Target, a bacterial DUF3892 domain-containing protein: MTVRIYQVHMEGGEEHEHIAEVAWVNVADPNEKGTSSRSGMVQWLEEAPSHRAIVSDGMSSVEVGVVNATPKYLRTHADGKWTNNLLALPRY

Starting design, a 72-residue minibinder: DDNMSAEEIIELLKKLKAAMVNDLKEYQAKAAKLRESGDYKALKKAQKEYKVLAKDNAQEYMGLMKKLKALQ

A model of the two together, with the target as the first chain:
Amino acid sequence: MTVRIYQVHMEGGEEHEHIAEVAWVNVADPNEKGTSSRSGMVQWLEEAPSHRAIVSDGMSSVEVGVVNATPKYLRTHADGKWTNNLLALPRY
Amino acid sequence: DDNMSAEEIIELLKKLKAAMVNDLKEYQAKAAKLRESGDYKALKKAQKEYKVLAKDNAQEYMGLMKKLKALQ
């Protein structure tokens, strides 16, 4: 299952580690949508290799990964490099 | 927030297909090694895990194909 993250909730700062919650939608089924905590999304991404998350700008998409830190947090990546597409999303 | 472009869906389909091809190759190599070593418990586990992964990816591929056709 692939979800598209389209909004972020920030707590305690404006860096990637401060993304506390994400709003998501199933890319294949727009009726399947919700919110997940950082730890909930990290766990879901690590549960199975078929679980994927992306950020879209309407033209292209980038993959969301898990940064191995304490605690683990979310960040986009492309071409073997970390990127900042999650921080560009609307806040809620 | 729930609509992706046809270009984005085509890109996802390409990436998903490449992942599915790689998953099969990795599974076949792992299964061959486990069979040669006689570790049949690990072989059965690997087969089950691959079957689940392949089914999930195939269902997503079909769902994205349906979405792409609706956009064209």

The site on the target combines strand residues, including Met1, Thr2, Arg4, Arg52, Ile54 and Ser56, with loops at Val27–Pro30, Ala48–Ser50 and Asp57–Ser60. The binder meets it with an N-terminal loop and two helices. Nothing here comes from experiment: structures and binding effects alike are computational predictions.

Each variant changes the binder and is compared with the current lead, initially the starting design. Target residues are labelled as such below; all others belong to the binder.

## Variant 1

What does p.Asp2Gln do in the binder's N-terminal loop?

Result: The ranking is essentially unchanged. Asp2 rests against target Pro30, whereas Gln2 makes a backbone hydrogen bond to target Arg4. Such a bond needs no particular side chain, which may explain the indifference. The starting design remains the current lead.

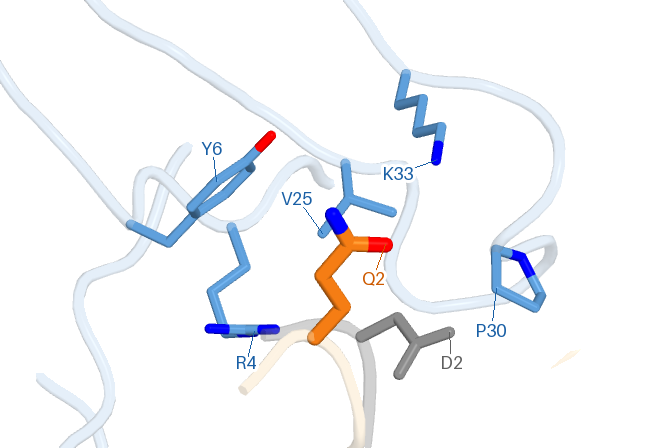
The p.Asp2Gln change, with the old side chain gray, the new one orange, and target residues including Arg4 and Pro30 blue. Only one of the repeated predictions is pictured each time, with dashes for its possible hydrogen bonds; the text follows the consensus of the predictions, so the two can differ.

## Variant 2

How does p.Met4Ser in that loop fare together with p.Glu8Tyr in helix 1?

Result: The variant ranks far lower and is dropped. In the current lead, Met4 nestles against target Arg4, Val27 and Ile54, while Glu8 hydrogen-bonds to target Ser56. Serine offers little nonpolar surface and tyrosine adds bulk, so either could be harmful, but the variant cannot be placed reliably enough to read its contacts.

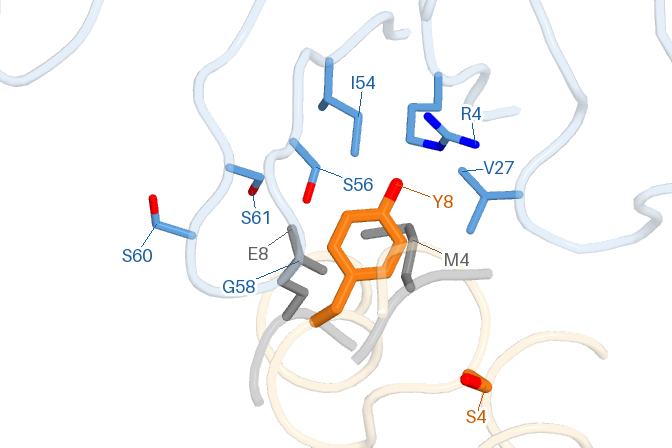
The p.Met4Ser and p.Glu8Tyr changes, with target Arg4, Val27, Ile54 and Ser56.

## Variant 3

What follows from p.Asn22Lys in helix 1 plus p.Lys67Gln in helix 2?

Result: Computed binding goes up, and both changes enter the current lead. Gln67 keeps the lysine's hydrogen bond to the backbone of target Val27 and adds contact with target Pro30. Elsewhere, Glu11 engages target Ser60 and Ser61. Position 22 has no stable target contact before or after, making Gln67 the likelier contributor, though neither change is tested alone.

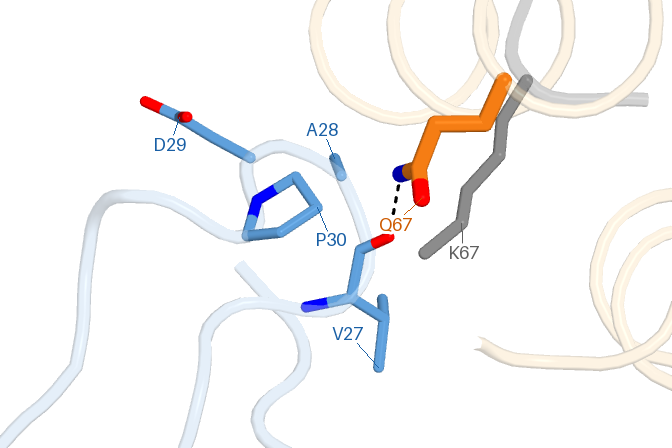
The p.Lys67Gln change beside target Val27 through Pro30.

## Variant 4

What happens when p.Glu60Asp shortens an acidic side chain in helix 2?

Result: The variant ranks higher and becomes the current lead. Asp60 stops packing against target Thr2 but preserves the hydrogen bonds to target Met1 and Thr2 and the salt bridge to target Arg52. Nearby, Asp56 gains a bond to the backbone of target Met1 and contact with target Ser50. The shorter acid may seat this helix better, outweighing contacts lost by Glu11 and Leu12.

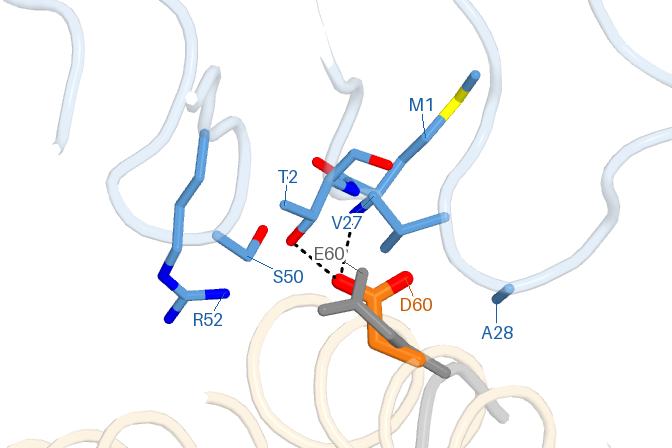
The p.Glu60Asp change among target Met1, Thr2, Ser50 and Arg52.

## Variant 5

Does removing a charge from helix 2 with p.Glu49Ala matter?

Result: Computed binding stays about level. Neither glutamate nor alanine makes lasting contact with the target here, so this charge probably contributes little to the interface. The current lead keeps Glu49.

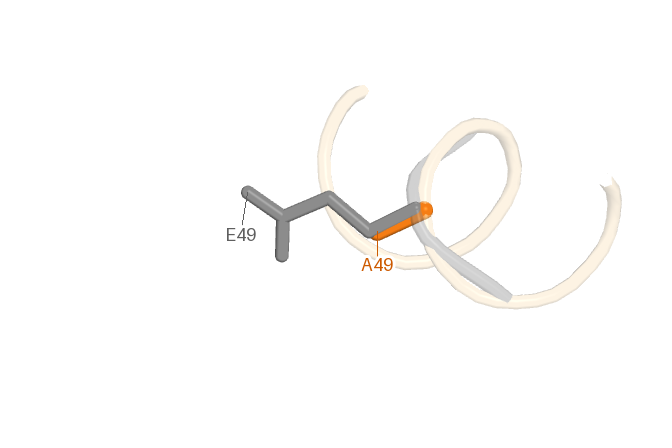
The p.Glu49Ala change, with no target residue near enough to show.

## Variant 6

How does the design respond to p.Glu8Asp with p.Asn57Met in helix 2?

Result: There is a large predicted loss, and neither change is kept. Asp8 still bonds to target Ser56 but no longer lies against target Met59 and Ser60. Met57 replaces a hydrogen bond to target Arg52 with simple packing, and Asp60 loses its salt bridge to that arginine. Both shorter reach and a disturbed polar network could contribute.

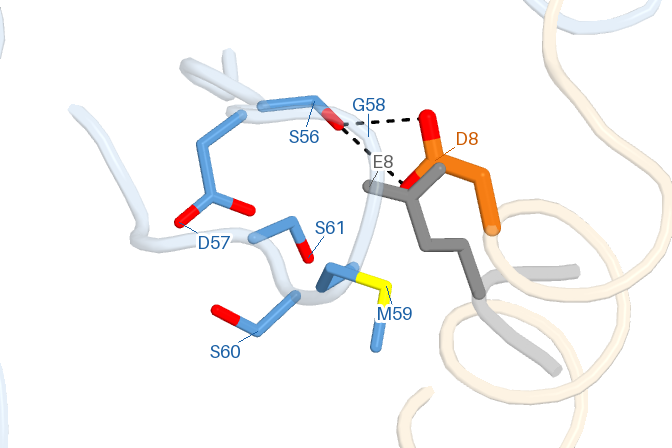
The p.Glu8Asp change alongside target Ser56 through Ser61.

## Variant 7

What comes of reversing two charges in helix 1 with p.Glu11Arg and p.Lys15Glu?

Result: The modelled interaction gets much weaker, so the current lead stands. Glu11 and Lys15 only graze the target around its Ser61. Arg11 now leans on target Ser60, while Glu15 finds no consistent partner. The damage may be indirect, since Glu8 loses contact with target Gly58 and the salt bridge from Asp60 to target Arg52 disappears.

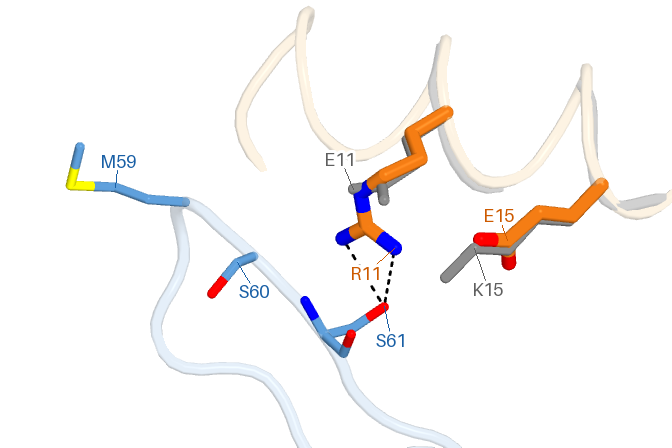
The p.Glu11Arg and p.Lys15Glu changes near target Met59, Ser60 and Ser61.

## Variant 8

What is the effect of p.Asp56Asn, which turns a helix 2 acid into its amide?

Result: This change is computed to be strongly unfavorable and is discarded. Asn56 retains a hydrogen bond to target Ser50 but loses the one to the backbone of target Met1. Asp60 also loses its bond to that backbone and its salt bridge to target Arg52. Since target Met1 begins the modelled chain, its positively charged amino group may favor an acid over a neutral amide.

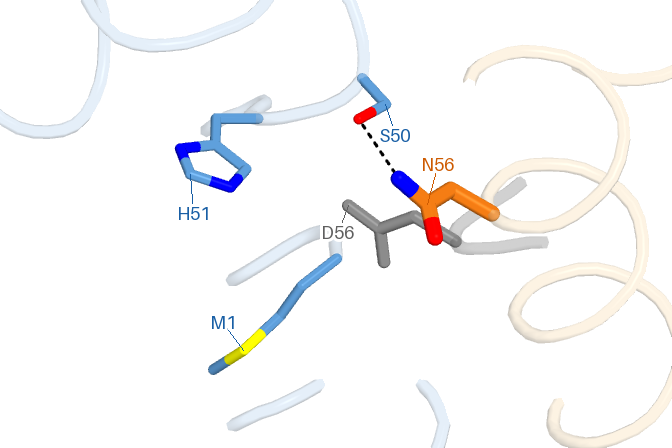
The p.Asp56Asn change with target Met1, Ser50 and His51.

## Variant 9

Where does a variant carrying p.Met4Trp and p.Gln67Leu rank?

Result: It ranks far lower and is set aside. Trp4 keeps the methionine's contacts with target Arg4 and Val27 and also reaches target Ile54. Leu67 touches target Ala28 and Pro30, but its side chain cannot make the glutamine's hydrogen bond to target Val27. The salt bridge at Asp60 is lost too. Added nonpolar contact apparently fails to replace these polar links.

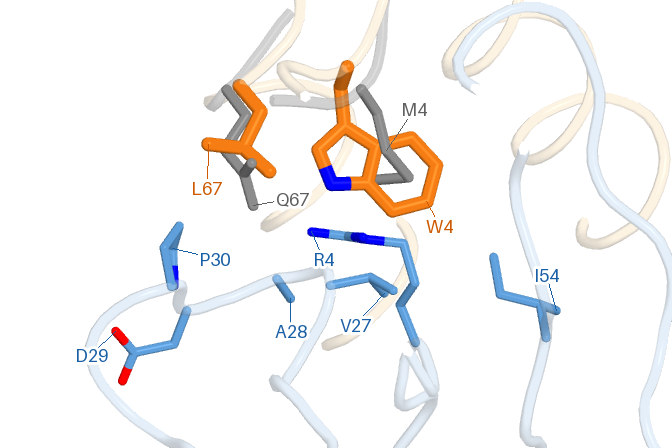
The p.Met4Trp and p.Gln67Leu changes, with target Arg4, Val27, Pro30 and Ile54.

## Variant 10

What do p.Asp23Gln in helix 1 and p.Leu53Ser in helix 2 do together?

Result: They bring a predicted gain and join the current lead. Unlike Asp23, which has no regular partner, Gln23 lies against target Pro49 and hydrogen-bonds to its backbone. Ser53 largely gives up the leucine's packing against target Pro49 and Ser50, while Glu8, Leu12 and Lys15 gain contacts. Glutamine's length and ability to donate a hydrogen bond plausibly help, although its effect cannot be separated from the serine's.

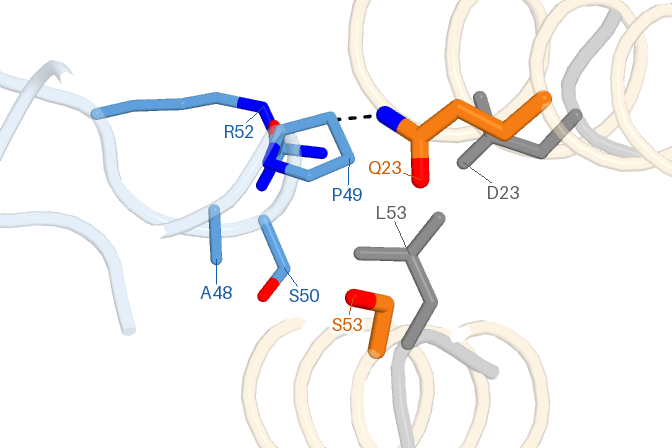
The p.Asp23Gln and p.Leu53Ser changes around target Ala48, Pro49 and Ser50.

## Variant 11

With Gln23 and Ser53 in place, how does p.Asp56Asn fare?

Result: Computed binding goes down, and Asp56 stays. The amide again holds its hydrogen bond to target Ser50 while losing the backbone of target Met1, and packing against both residues fades. A loss in two backgrounds supports the inference that the charge itself matters here.

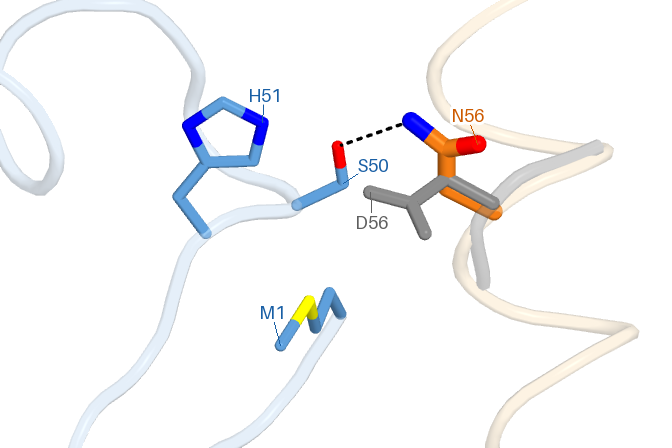
The p.Asp56Asn change next to target Met1, Ser50 and His51.

## Variant 12

What happens when p.Glu8Gln is paired with p.Ser53Lys?

Result: The pair ranks far below the current lead and is rejected. Glu8 hydrogen-bonds to target Ser56 and the backbone of target Gly58 and Met59, whereas Gln8 merely brushes that stretch. Lys53 hardly reaches target Pro49, and Gln23 loses its hold on that proline. Either disruption could explain the outcome.

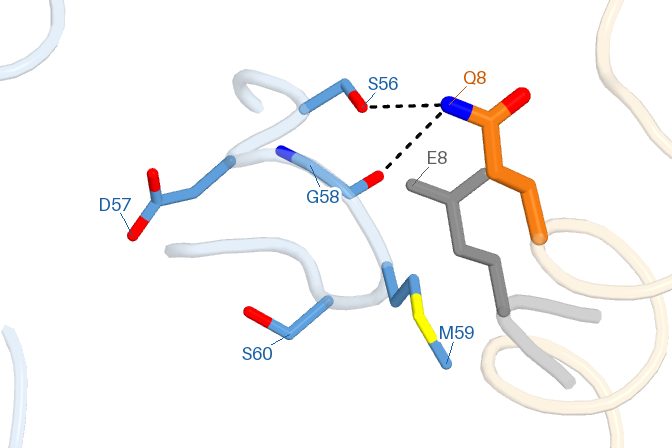
The p.Glu8Gln change facing target Ser56 through Ser60.

## Variant 13

How do p.Glu8Asp and p.Ala19Leu, both in helix 1, affect the design?

Result: The modelled interaction gets weaker, and neither is carried forward. Leu19 settles against target Arg52, which alanine only skims. Asp8 keeps a bond to the backbone of target Met59 but loses those to target Ser56 and Gly58. The shorter acid probably spans this loop less well.

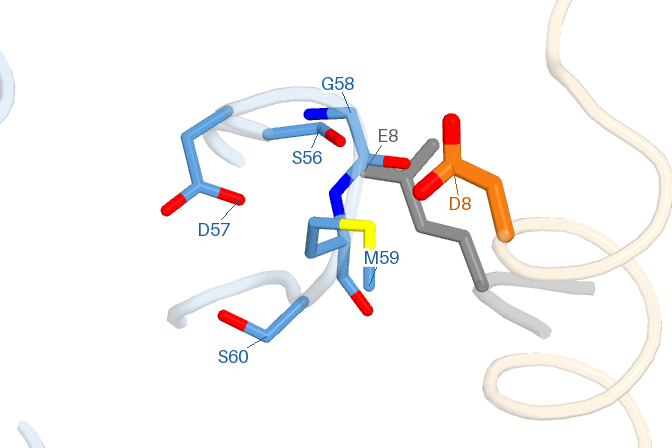
The p.Glu8Asp change with target Ser56, Gly58 and Met59.

## Variant 14

What is predicted for p.Glu8Lys combined with p.Glu11Gln?

Result: Computed binding goes down sharply, leaving the current lead in place. Glu8 sits near the like-charged target Asp57, yet Lys8 forms no salt bridge there and retains only the bond to target Ser56. Gln11 also loses the glutamate's bond to the backbone of target Ser61. Matching this stretch's backbone may matter more than complementing its charge.

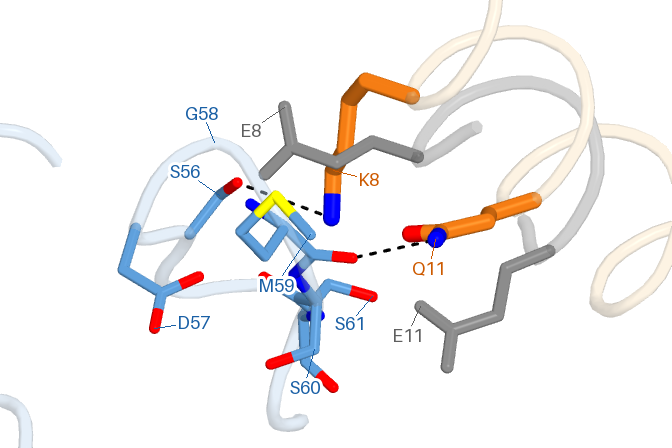
The p.Glu8Lys and p.Glu11Gln changes along target Ser56 through Ser61.

## Variant 15

How does p.Glu11Leu perform alongside p.Asp56Asn?

Result: The combination is computed to be highly unfavorable and is not kept. Leu11 trades a bond to the backbone of target Ser61 for packing against target Met59 and Ser60. Asn56 once more loses target Met1. Because p.Asp56Asn ranks lower by itself, it probably explains part of the loss; the leucine's share is uncertain.

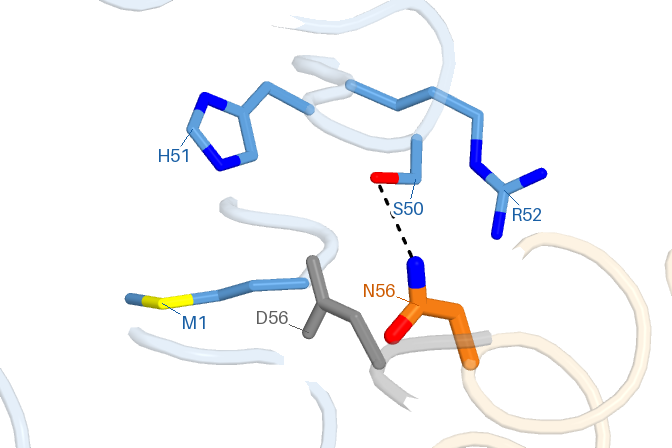
The p.Asp56Asn change amid target Met1, Ser50, His51 and Arg52.

## Variant 16

What follows when p.Asp56Ala and p.Asp60Phe make two acidic positions nonpolar?

Result: The predicted loss is large, so both aspartates stay. Their links to target Met1, Thr2, Ser50 and Arg52 vanish, and the binder docks differently, with Ala56 against target Tyr6 and Phe60 against target Arg4 and Gly58. This suggests that the acids help set the binder's orientation.

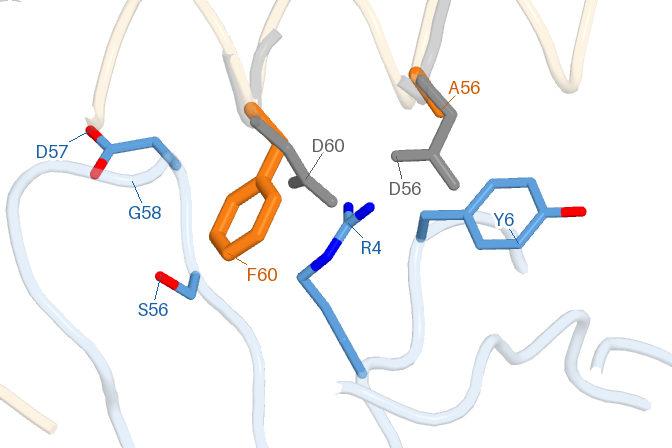
The p.Asp56Ala and p.Asp60Phe changes near target Arg4, Tyr6 and Gly58, with the old binder superimposed on the new pose.

## Variant 17

What do p.Asp60Pro and p.Gln67His do in helix 2?

Result: The variant ranks much lower and is dropped. No dependable placement emerges, so its contacts are unknown. Proline cannot reproduce the aspartate's bonds to target Met1, Thr2 and Arg52, and it tends to disrupt helices. Histidine might also disturb the bond to target Val27.

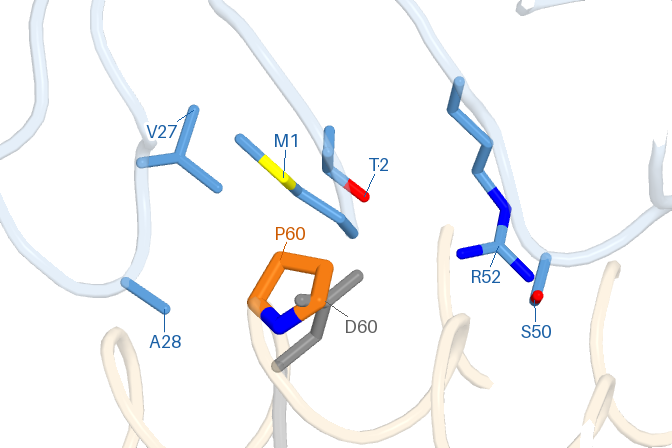
The p.Asp60Pro change near target Met1, Thr2 and Arg52, with the variant overlaid on the earlier design's pose.

## What the predictions favor

The best design is variant 10, which ranks far higher than the start and has a confidently predicted interface. It carries p.Asn22Lys, p.Asp23Gln, p.Leu53Ser, p.Glu60Asp and p.Lys67Gln.

Final sequence: DDNMSAEEIIELLKKLKAAMVKQLKEYQAKAAKLRESGDYKALKKAQKEYKVSAKDNAQDYMGLMKQLKALQ

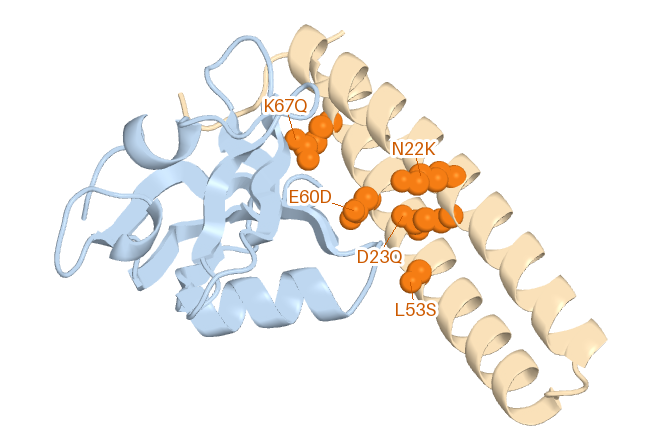
The whole final complex, with the target pale blue, the binder pale orange and side chains that differ from the start as orange spheres.

The predictions most clearly favor short acids at binder positions 56 and 60, which together engage target Met1, Thr2, Ser50 and Arg52. Single changes support both: aspartate outranks asparagine at 56 and glutamate at 60. Asn57 adds a hydrogen bond to the same arginine.

The other preferences rest on paired changes and are less certain. Glutamate appears best at position 8, reaching target Ser56 and the adjoining backbone despite the nearby target Asp57. Glu11 and Lys15 bond to the backbone of target Ser61, and glutamines at 23 and 67 suit the backbones of target Pro49 and Val27. Met4, along with the untested Leu12 and Leu64, provides nonpolar cover around target Val27 and Ile54.

Positions 2 and 49 tolerate the changes tried. The predictions argue against neutralizing Asp56, shortening Glu8 or altering its charge, putting proline in helix 2, and exchanging hydrogen-bonding side chains at the interface for nonpolar bulk.